The target is the type IV secretion protein Rhs from Enterobacterales, possibly a single domain of it: MQEGTLRLLTSGELRLARELFHDAINYAKVWIHCDSYLPFGLQQPQRVMAPNGEIYFRSYNYCADFSLADIVRQHLFMHEMTHVWQFQKSYNVRLHGLFFL

The starting binder is a 119-residue nanobody: EVQLVESGGGVVQPGRSLRLSCAASGFTSSLSFMSWVRQAPGKGLEWIGDIDDDGDTGYNPSLKSLVTISRDDSTNTLYLQMNSLRAEDTAIYYCAKDVGTPGRHSWLWGKGTLVTVSS

Computed backbone of the complex, before any changes:
């Protein structure tokens, strides 16, 4: 897969994530990238990152639909969804604590 | 405006340690996801490591035993501790901050600080 692609969760991926997270995640805000999060392609090929509530796979680990992949890749996907969940919890706290200048 | 200013570079002897600082200024953001990156003379950029707003770090495996990243949220300062410095650690060291929004990240870079390791 050529890097630079962006997509939402597939229906299968959504079913997998809902089994653990239910409605705790706003799934409409979860984007899957096949690209480097770090600038200049500095995200190492085997590293997966989810620092901003979206998941960045390099082509090495990317799947068009993780729900159809092997169990190792399904676990990788669900692990990254844990980071998405943590981000969304933290982001909601930051929004409630915003100050205006 | 948000600015990143690295400091602490200089000439050091091999085997010594050095701590670099990256001061973030501006009210619009706290330290969020921050990275250290370096560039040796004539070489490409090399990722050193990063730290998130919870303090969790990730490191380049080739540097993991030699570097530590930390942050002080009360002073908006990011640190890079480097130990057992070698000549190949000679580089300009940059800090970088994700200043984008969800779905549309953007990176702010500091001006860099030069570290020269020579005997």
């Amino acid at each position: 897969m050529q890097e630079g692609t962006l997509r939402l969760l597939t229906s299968g991926e959504l079913r997998l994530a809902r089994e653990l997270f239910h409605d705790a995640i706003n799934y409409a805000k979860v984007w899957i990238h096949c690209d480097s999060y770090l600038p200049f392609g500095l995200q190492q090929p085997q590293r997966v990152m989810a620092p901003n509530g979206e998941i960045y796979f390099r082509s090495y680990n990317y799947c068009a639909d993780f729900s159809l992949a092997d169990i190792v890749r399904q676990h990788l996907f669900m692990h990254e969804m844990t980071h998405v969940w943590q981000f969304q919890k933290s982001y909601n706290v930051r929004l409630h604590g915003l100050f205006f200048l | 405006e948000v600015q990143l200013v690295e400091s602490g570079g200089g000439v050091v002897q091999p085997g010594r340690s050095l701590r670099l600082s990256c001061a973030a200024s501006g009210f619009t953001s706290s330290l969020s996801f921050m990275s250290w990156v370096r560039q040796a003379p004539g070489k490409g950029l090399e990722w050193i490591g990063d730290i998130d707003d919870d303090g969790d770090t990730g490191y380049n495996p080739s540097l993991k035993s030699l570097v530590t990243i930390s942050r002080d949220d009360s002073t908006n300062t990011l640190y890079l501790q480097m130990n057992s410095l070698r000549a190949e650690d000679t580089a300009i060291y940059y800090c970088a901050k994700d200043v984008g929004t969800p779905g549309r990240h953007s990176w702010l870079w500091g001006k860099g600080t030069l570290v020269t390791v020579s005997s």

Numbering is sequential along each chain rather than by an antibody scheme, and residues belong to the binder unless marked as the target's. The site consists mostly of loops. Phe33 and Trp107 lie against target Tyr37 and nearby nonpolar residues, while the framework covers target Phe40 and Leu42. Asp50 and Asp53 form salt bridges with target Arg47 and Arg94, respectively.

Each mutant is built on and compared with the baseline, the best design so far. All structures and outcomes here are computed predictions, untested by experiment.

## Mutant 1

The substitutions are Leu31 to Asn, Gly58 to Asp and His105 to Glu. Leu31 has no stable contact, Gly58 grazes target Arg47, and His105 hydrogen-bonds to target Tyr37 and Tyr56. This variant gains substantially in predicted affinity and becomes the baseline.

Asp58 adds a second salt bridge to target Arg47, Glu105 keeps the bond to target Tyr56, and Asn31 makes only light contact. The added charge pair is a plausible cause, though it is not tested alone.

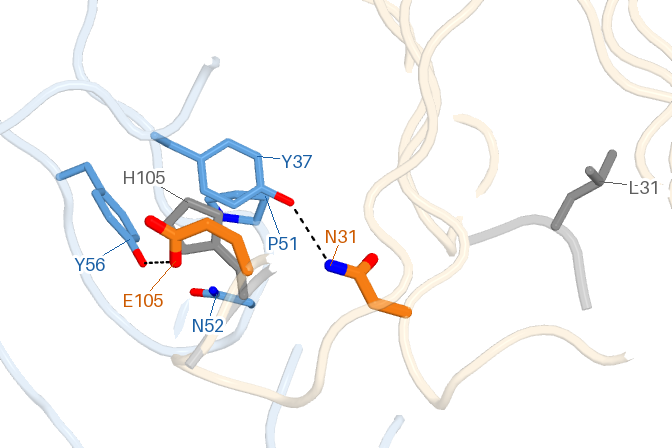
His105 to Glu and Leu31 to Asn, with old side chains gray, new ones orange, and target Tyr37, Pro51, Asn52 and Tyr56 blue. Each close-up shows one of several predicted models, with close polar atoms joined by dashes; the description keeps to bonds found in a majority of the models.

## Mutant 2

Phe33 to Tyr, Asp58 to Trp and Pro102 to His are combined. Phe33 rests on target Tyr37, Leu38, Met49 and Pro51, Asp58 pairs with target Arg47, and Pro102 meets target Phe87 and Tyr91. The predicted binding verdict is strongly unfavorable.

No reliable complex emerges. Three larger side chains may crowd the interface, and tryptophan cannot form the salt bridge.

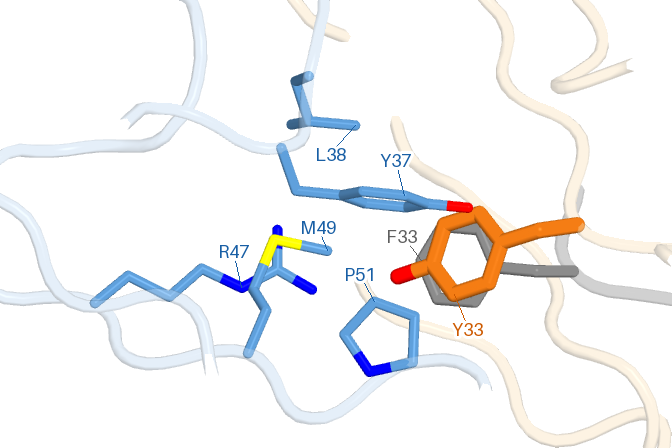
Phe33 to Tyr beside target Tyr37, Leu38, Met49 and Pro51.

## Mutant 3

This mutant carries Asn31 to Asp, Asp53 to Glu and Gly103 to Pro. Asp53 pairs with target Arg94, while the other two only brush the surface. Introducing these substitutions is expected to lower binding.

Pro103 reaches target Leu6 and Trp31, but Asp31 and Glu53 find no lasting partner, and Ser30 loses its backbone hydrogen bond to target Arg94. The losses probably outweigh the new packing.

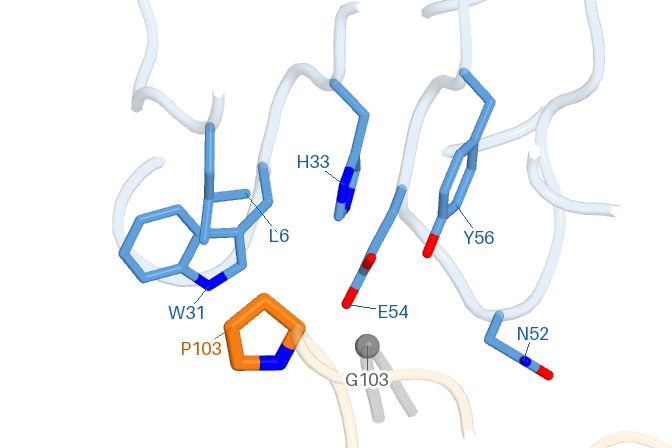
Gly103 to Pro near target Leu6, Trp31 and Glu54.

## Mutant 4

Asn31 to Ser and Gly103 to Ser alter two marginal contacts, and Asp58 to Leu replaces a partner of target Arg47. Against the target, this form is predicted to perform far worse than the baseline.

Its placement is uncertain, so no contacts explain the result, although the missing charge at position 58 is a reasonable suspect.

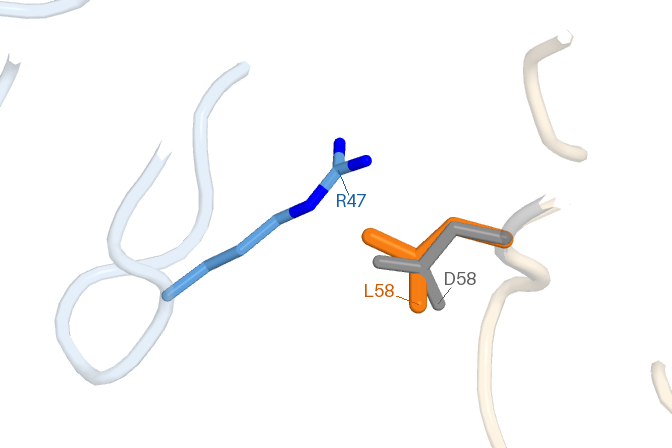
Asp58 to Leu beside target Arg47, with the mutant laid onto the baseline pose.

## Mutant 5

The substitutions are Phe33 to Leu, Asp50 to Leu, Asp53 to Ser and Pro102 to Glu. The aspartates pair with target Arg47 and Arg94, while Phe33 and Pro102 supply nonpolar packing. This variant loses considerable modelled affinity.

Leu33 keeps only target Tyr37 and Pro51, and the other new residues make glancing contacts. Asp54 takes over the bridge to target Arg94, apparently too little to compensate.

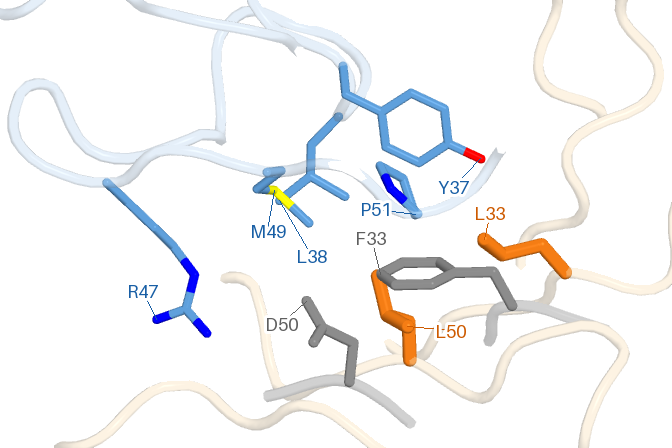
Phe33 to Leu and Asp50 to Leu with target Tyr37, Arg47, Met49 and Pro51.

## Mutant 6

Asn31 to Leu, Asp58 to Gly and Glu105 to His restore the starting residues near target Pro51, Arg47 and Tyr56, respectively. Thr101 to Ser changes a residue without stable contacts. The computed verdict on binding is strongly unfavorable.

His105 makes the same contacts as the glutamate, Leu31 meets target Tyr91, and Ser101 stays free. Gly58 gives up the salt bridge, the likeliest cost.

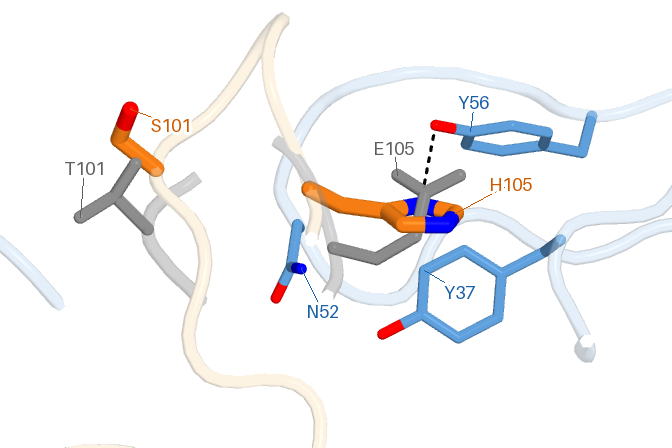
Glu105 to His and Thr101 to Ser with target Tyr37, Asn52 and Tyr56.

## Mutant 7

Asp58 to Leu accompanies Gly103 to Arg. Asp58 bridges to target Arg47, and Gly103 skims target Asn52, Glu54 and Tyr56. Introducing the pair is predicted to lower binding sharply.

Arg103 lies against target Trp31 and forms a salt bridge with target Glu54. Leu58 still touches target Arg47, suggesting that packing there cannot replace an opposite charge.

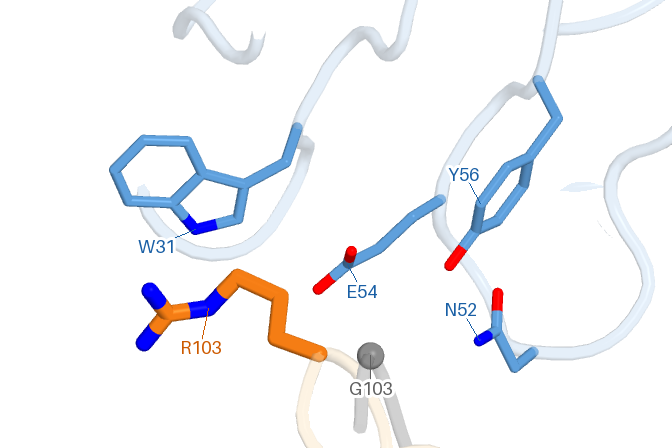
Gly103 to Arg with target Trp31, Asn52, Glu54 and Tyr56.

## Mutant 8

This mutant combines Phe33 to Leu, Asp53 to Ser, Asp54 to Ser and Asp58 to Asn. Phe33 covers the patch around target Met49, Asp53 and Asp58 pair with target arginines, and Asp54 has no steady partner. In the model, this form performs worse than the baseline.

Leu33 retains only target Met49, neither serine engages, and Asn58 meets target Arg47 without a salt bridge. Reduced packing and lost charges may both contribute.

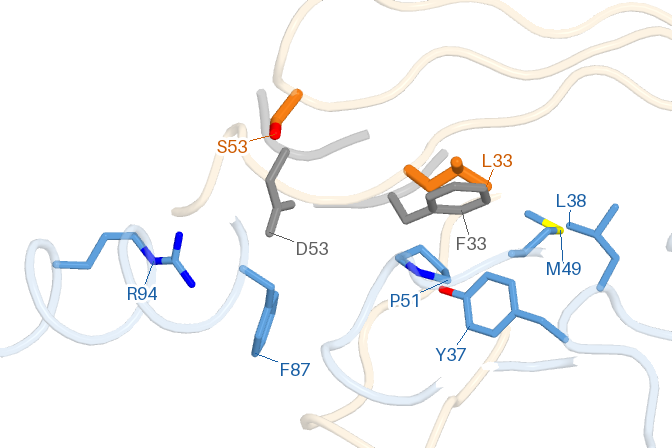
Phe33 to Leu and Asp53 to Ser with target Tyr37, Met49, Pro51 and Arg94.

## Mutant 9

The substitutions are Phe33 to Met, Asp98 to Gly, Gly103 to Glu and Trp107 to Phe. Gly103 lies near target Glu54. The others all contact target Tyr37, with Asp98 and Trp107 hydrogen-bonding to it. This variant suffers a large loss of predicted affinity.

No dependable binding geometry is found. Disturbed packing around target Tyr37, or repulsion between Glu103 and target Glu54, could be responsible.

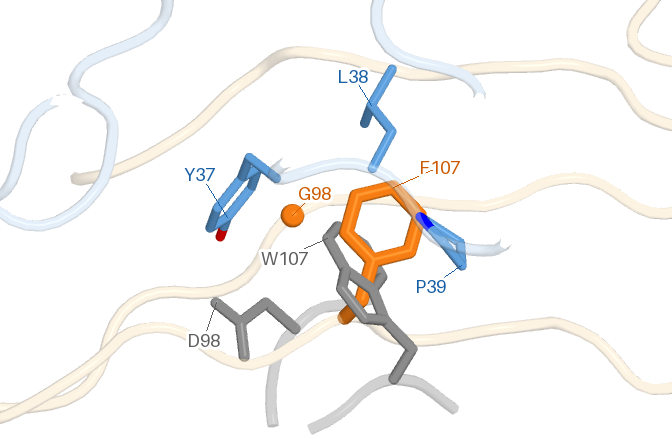
Trp107 to Phe and Asp98 to Gly with target Tyr37, Leu38 and Pro39.

## Mutant 10

Asp98 to Pro is paired with Gly103 to Arg. Asp98 hydrogen-bonds to target Tyr37, while Gly103 scarcely reaches the target. The predicted binding verdict is favorable, and both substitutions enter the baseline.

Pro98 still rests on target Tyr37. Arg103 bridges to target Glu54 and extends across target Leu6, Trp31 and His33, plausibly using surface that glycine leaves uncovered. Mutant 7 has the same arginine, so its different outcome points to a cost of Leu58, a benefit of Pro98, or both.

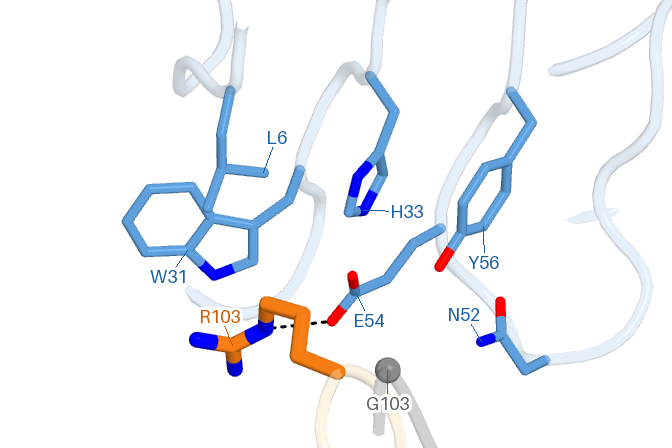
Gly103 to Arg with target Leu6, Trp31, His33 and Glu54.

## Mutant 11

Ser30 to Val, Arg103 to Ala and Glu105 to Asp come together. The Ser30 backbone bonds to target Arg94, Arg103 pairs with target Glu54, and Glu105 now hydrogen-bonds to target Tyr37 and Asn52. Introducing them is expected to reduce binding.

None of the new residues holds a contact, although Arg104 engages target Tyr37 and Tyr56. Ala103 and Asp105 are probably too short to reach.

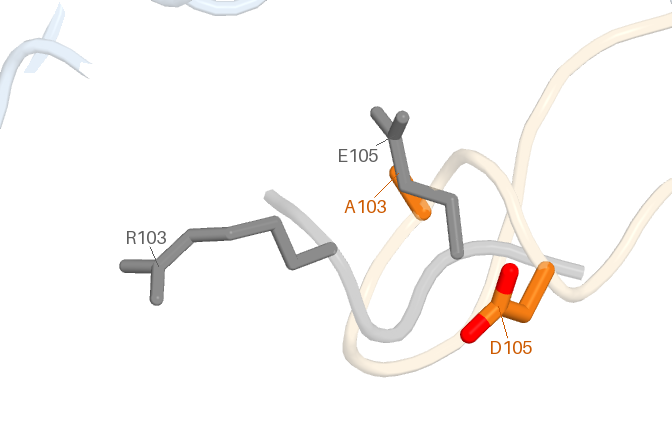
Arg103 to Ala and Glu105 to Asp, with the baseline binder laid onto the mutant pose.

## Mutant 12

This mutant carries Ser30 to Lys, Pro102 to Asn and Arg103 to Ile. Ser30 bonds to target Arg94, while Pro102 and Arg103 both contact target Glu54. This form is predicted to bind less well than the baseline.

Lys30 meets target Tyr91 and Asn102 makes a backbone hydrogen bond to target Asn52. Ile103 only grazes the surface, so losing the arginine's reach and charge may explain the decline.

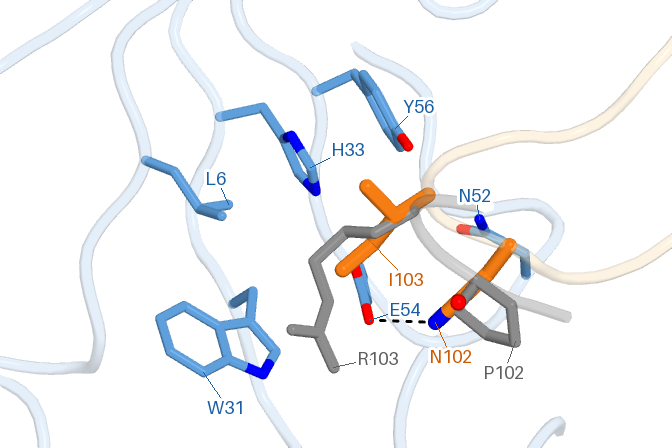
Arg103 to Ile and Pro102 to Asn with target Trp31, Asn52, Glu54 and Tyr56.

## Mutant 13

The substitutions are Asn31 to Leu, Asp53 to Pro, Arg103 to Gly and Glu105 to Ala. Asn31 makes light contact, and the others make polar links to target Arg94, Glu54 and Tyr37, respectively. This variant loses a great deal of computed affinity.

Pro53 and Ala105 disengage, while Leu31 and Gly103 touch only faintly. Removing two salt bridges along with the Glu105 hydrogen bonds likely accounts for the drop.

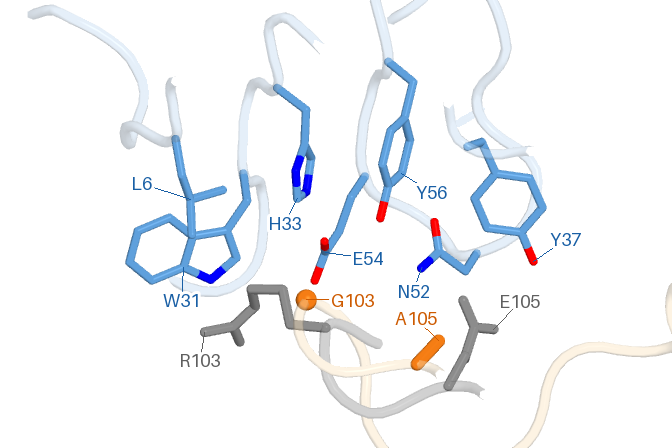
Arg103 to Gly and Glu105 to Ala with target Trp31, Tyr37, Asn52 and Glu54.

## Mutant 14

Phe33 to Tyr and Asp50 to Met alter the ring lying on target Met49 and Pro51 and a charged partner of target Arg47. The modelled binding verdict is strongly unfavorable.

The complex cannot be placed with confidence. The added hydroxyl may fit poorly in a largely nonpolar patch, and methionine offers the target arginine no countercharge.

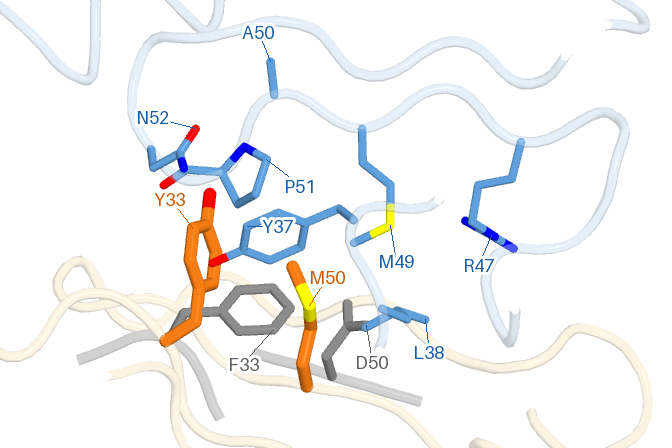
Phe33 to Tyr and Asp50 to Met with target Tyr37, Arg47, Met49 and Pro51.

## Mutant 15

Arg103 to Gly and Glu105 to Pro replace the residues bonded to target Glu54 and to target Tyr37 and Asn52. Introducing both is predicted to weaken binding.

The Gly103 backbone bonds to target Asn52, Pro105 rests on target Tyr37, and Arg104 pairs with target Asp35. These contacts seem to replace the earlier ones only in part.

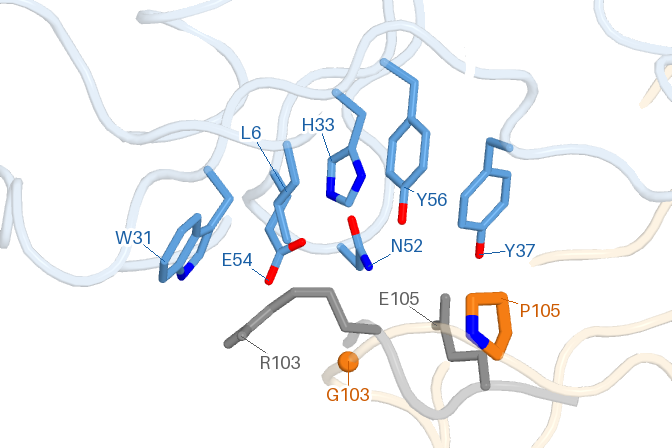
Arg103 to Gly and Glu105 to Pro with target Tyr37, Asn52, Glu54 and Tyr56.

## Mutant 16

This mutant combines Ser30 to Thr, Phe33 to Pro, Asp54 to Phe and Asp58 to Leu. Ser30 and Asp58 engage target arginines, Phe33 covers the nonpolar patch, and Asp54 brushes target Gln86. Against the target, this form is computed to perform far worse than the baseline.

No trustworthy pose results. Losing Phe33 and Asp58 together is a likely reason, and proline may also distort CDR1.

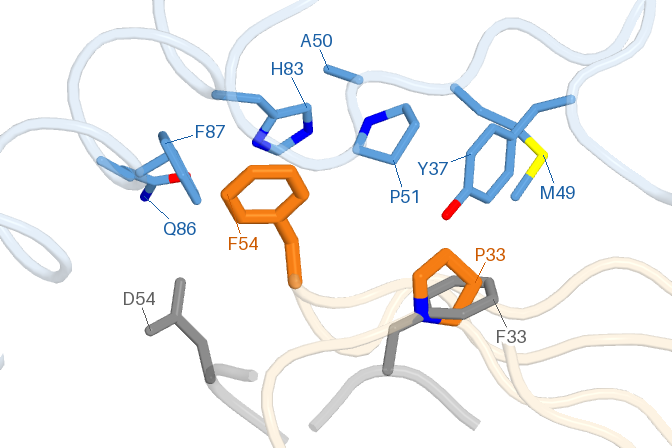
Phe33 to Pro and Asp54 to Phe with target Tyr37, Met49, Pro51 and Gln86.

## Mutant 17

The substitutions are Asp53 to Pro, Val99 to Ser, Glu105 to Arg and Ser106 to Lys. Asp53 pairs with target Arg94, Glu105 bonds to target Tyr37 and Asn52, and the other two lack stable contacts. This variant gains predicted affinity and becomes the baseline.

Pro53 sits against target Arg94 and Leu101. Arg105 hydrogen-bonds to target Tyr56 and the backbone of target Tyr37, while Ser99 and Lys106 remain free. Reach and hydrogen bonding may matter more than charge at position 105, but no substitution is isolated, and Pro53 also occurs in the unfavorable mutant 13.

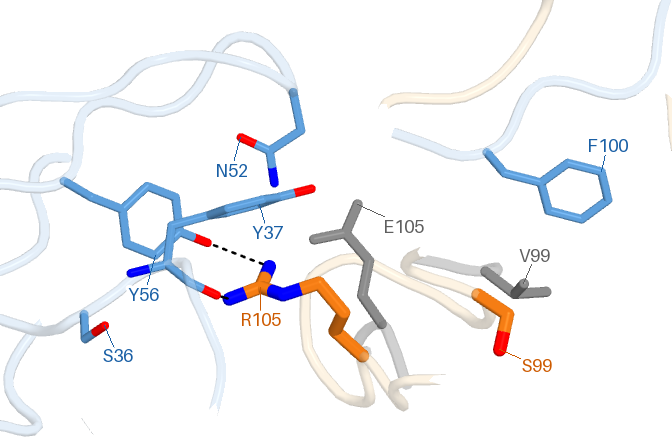
Glu105 to Arg and Val99 to Ser with target Tyr37, Asn52, Tyr56 and Phe100.

## The resulting design

Mutant 17 is the best design overall, with predicted binding far better than at the start: EVQLVESGGGVVQPGRSLRLSCAASGFTSSNSFMSWVRQAPGKGLEWIGDIDPDGDTDYNPSLKSLVTISRDDSTNTLYLQMNSLRAEDTAIYYCAKPSGTPRRRKWLWGKGTLVTVSS

It carries Asn31 and Asp58 from mutant 1, Pro98 and Arg103 from mutant 10, and Pro53, Ser99, Arg105 and Lys106 from mutant 17. In its confidently modelled complex, Asp54 pairs with target Arg94. CDR1 also lies along the end of the target chain, where Asn31, Ser32 and Phe33 hydrogen-bond to the backbone of target Phe100.

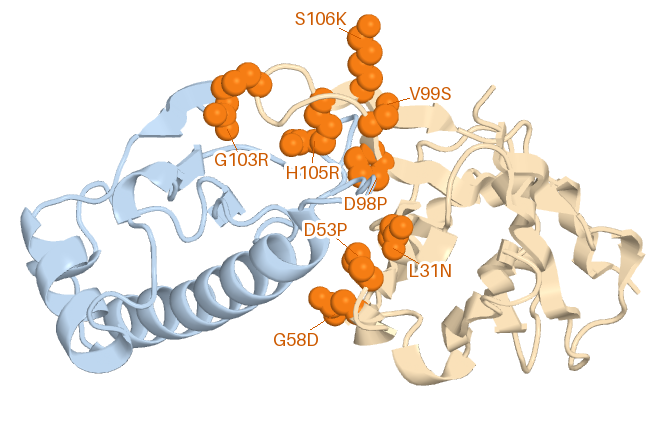
The whole final complex, with the target pale blue, the binder pale orange, and side chains that differ from the start as orange spheres.

## What the predictions favor

Because every mutant changes several residues, these preferences are inferred from recurring patterns. The predictions favor a nonpolar center, with Phe33 and Trp107 around target Tyr37 and Leu38. The framework residues Val37, Leu45, Trp47 and Trp109 extend this surface over target Phe40 and Leu42, though they are never varied.

Around that center, the predictions favor complementary charges: aspartates at positions 50 and 58 for target Arg47, and arginine at 103 for target Glu54. Position 105 suits a long hydrogen-bonding side chain that reaches target Tyr37 and Tyr56. Positions 53 and 98 can accept proline.

The changes to avoid are replacing Phe33, even with tyrosine or leucine, removing the charge at position 50 or 58, and shortening Arg103. Every mutant containing one of these is predicted to bind less well than its baseline.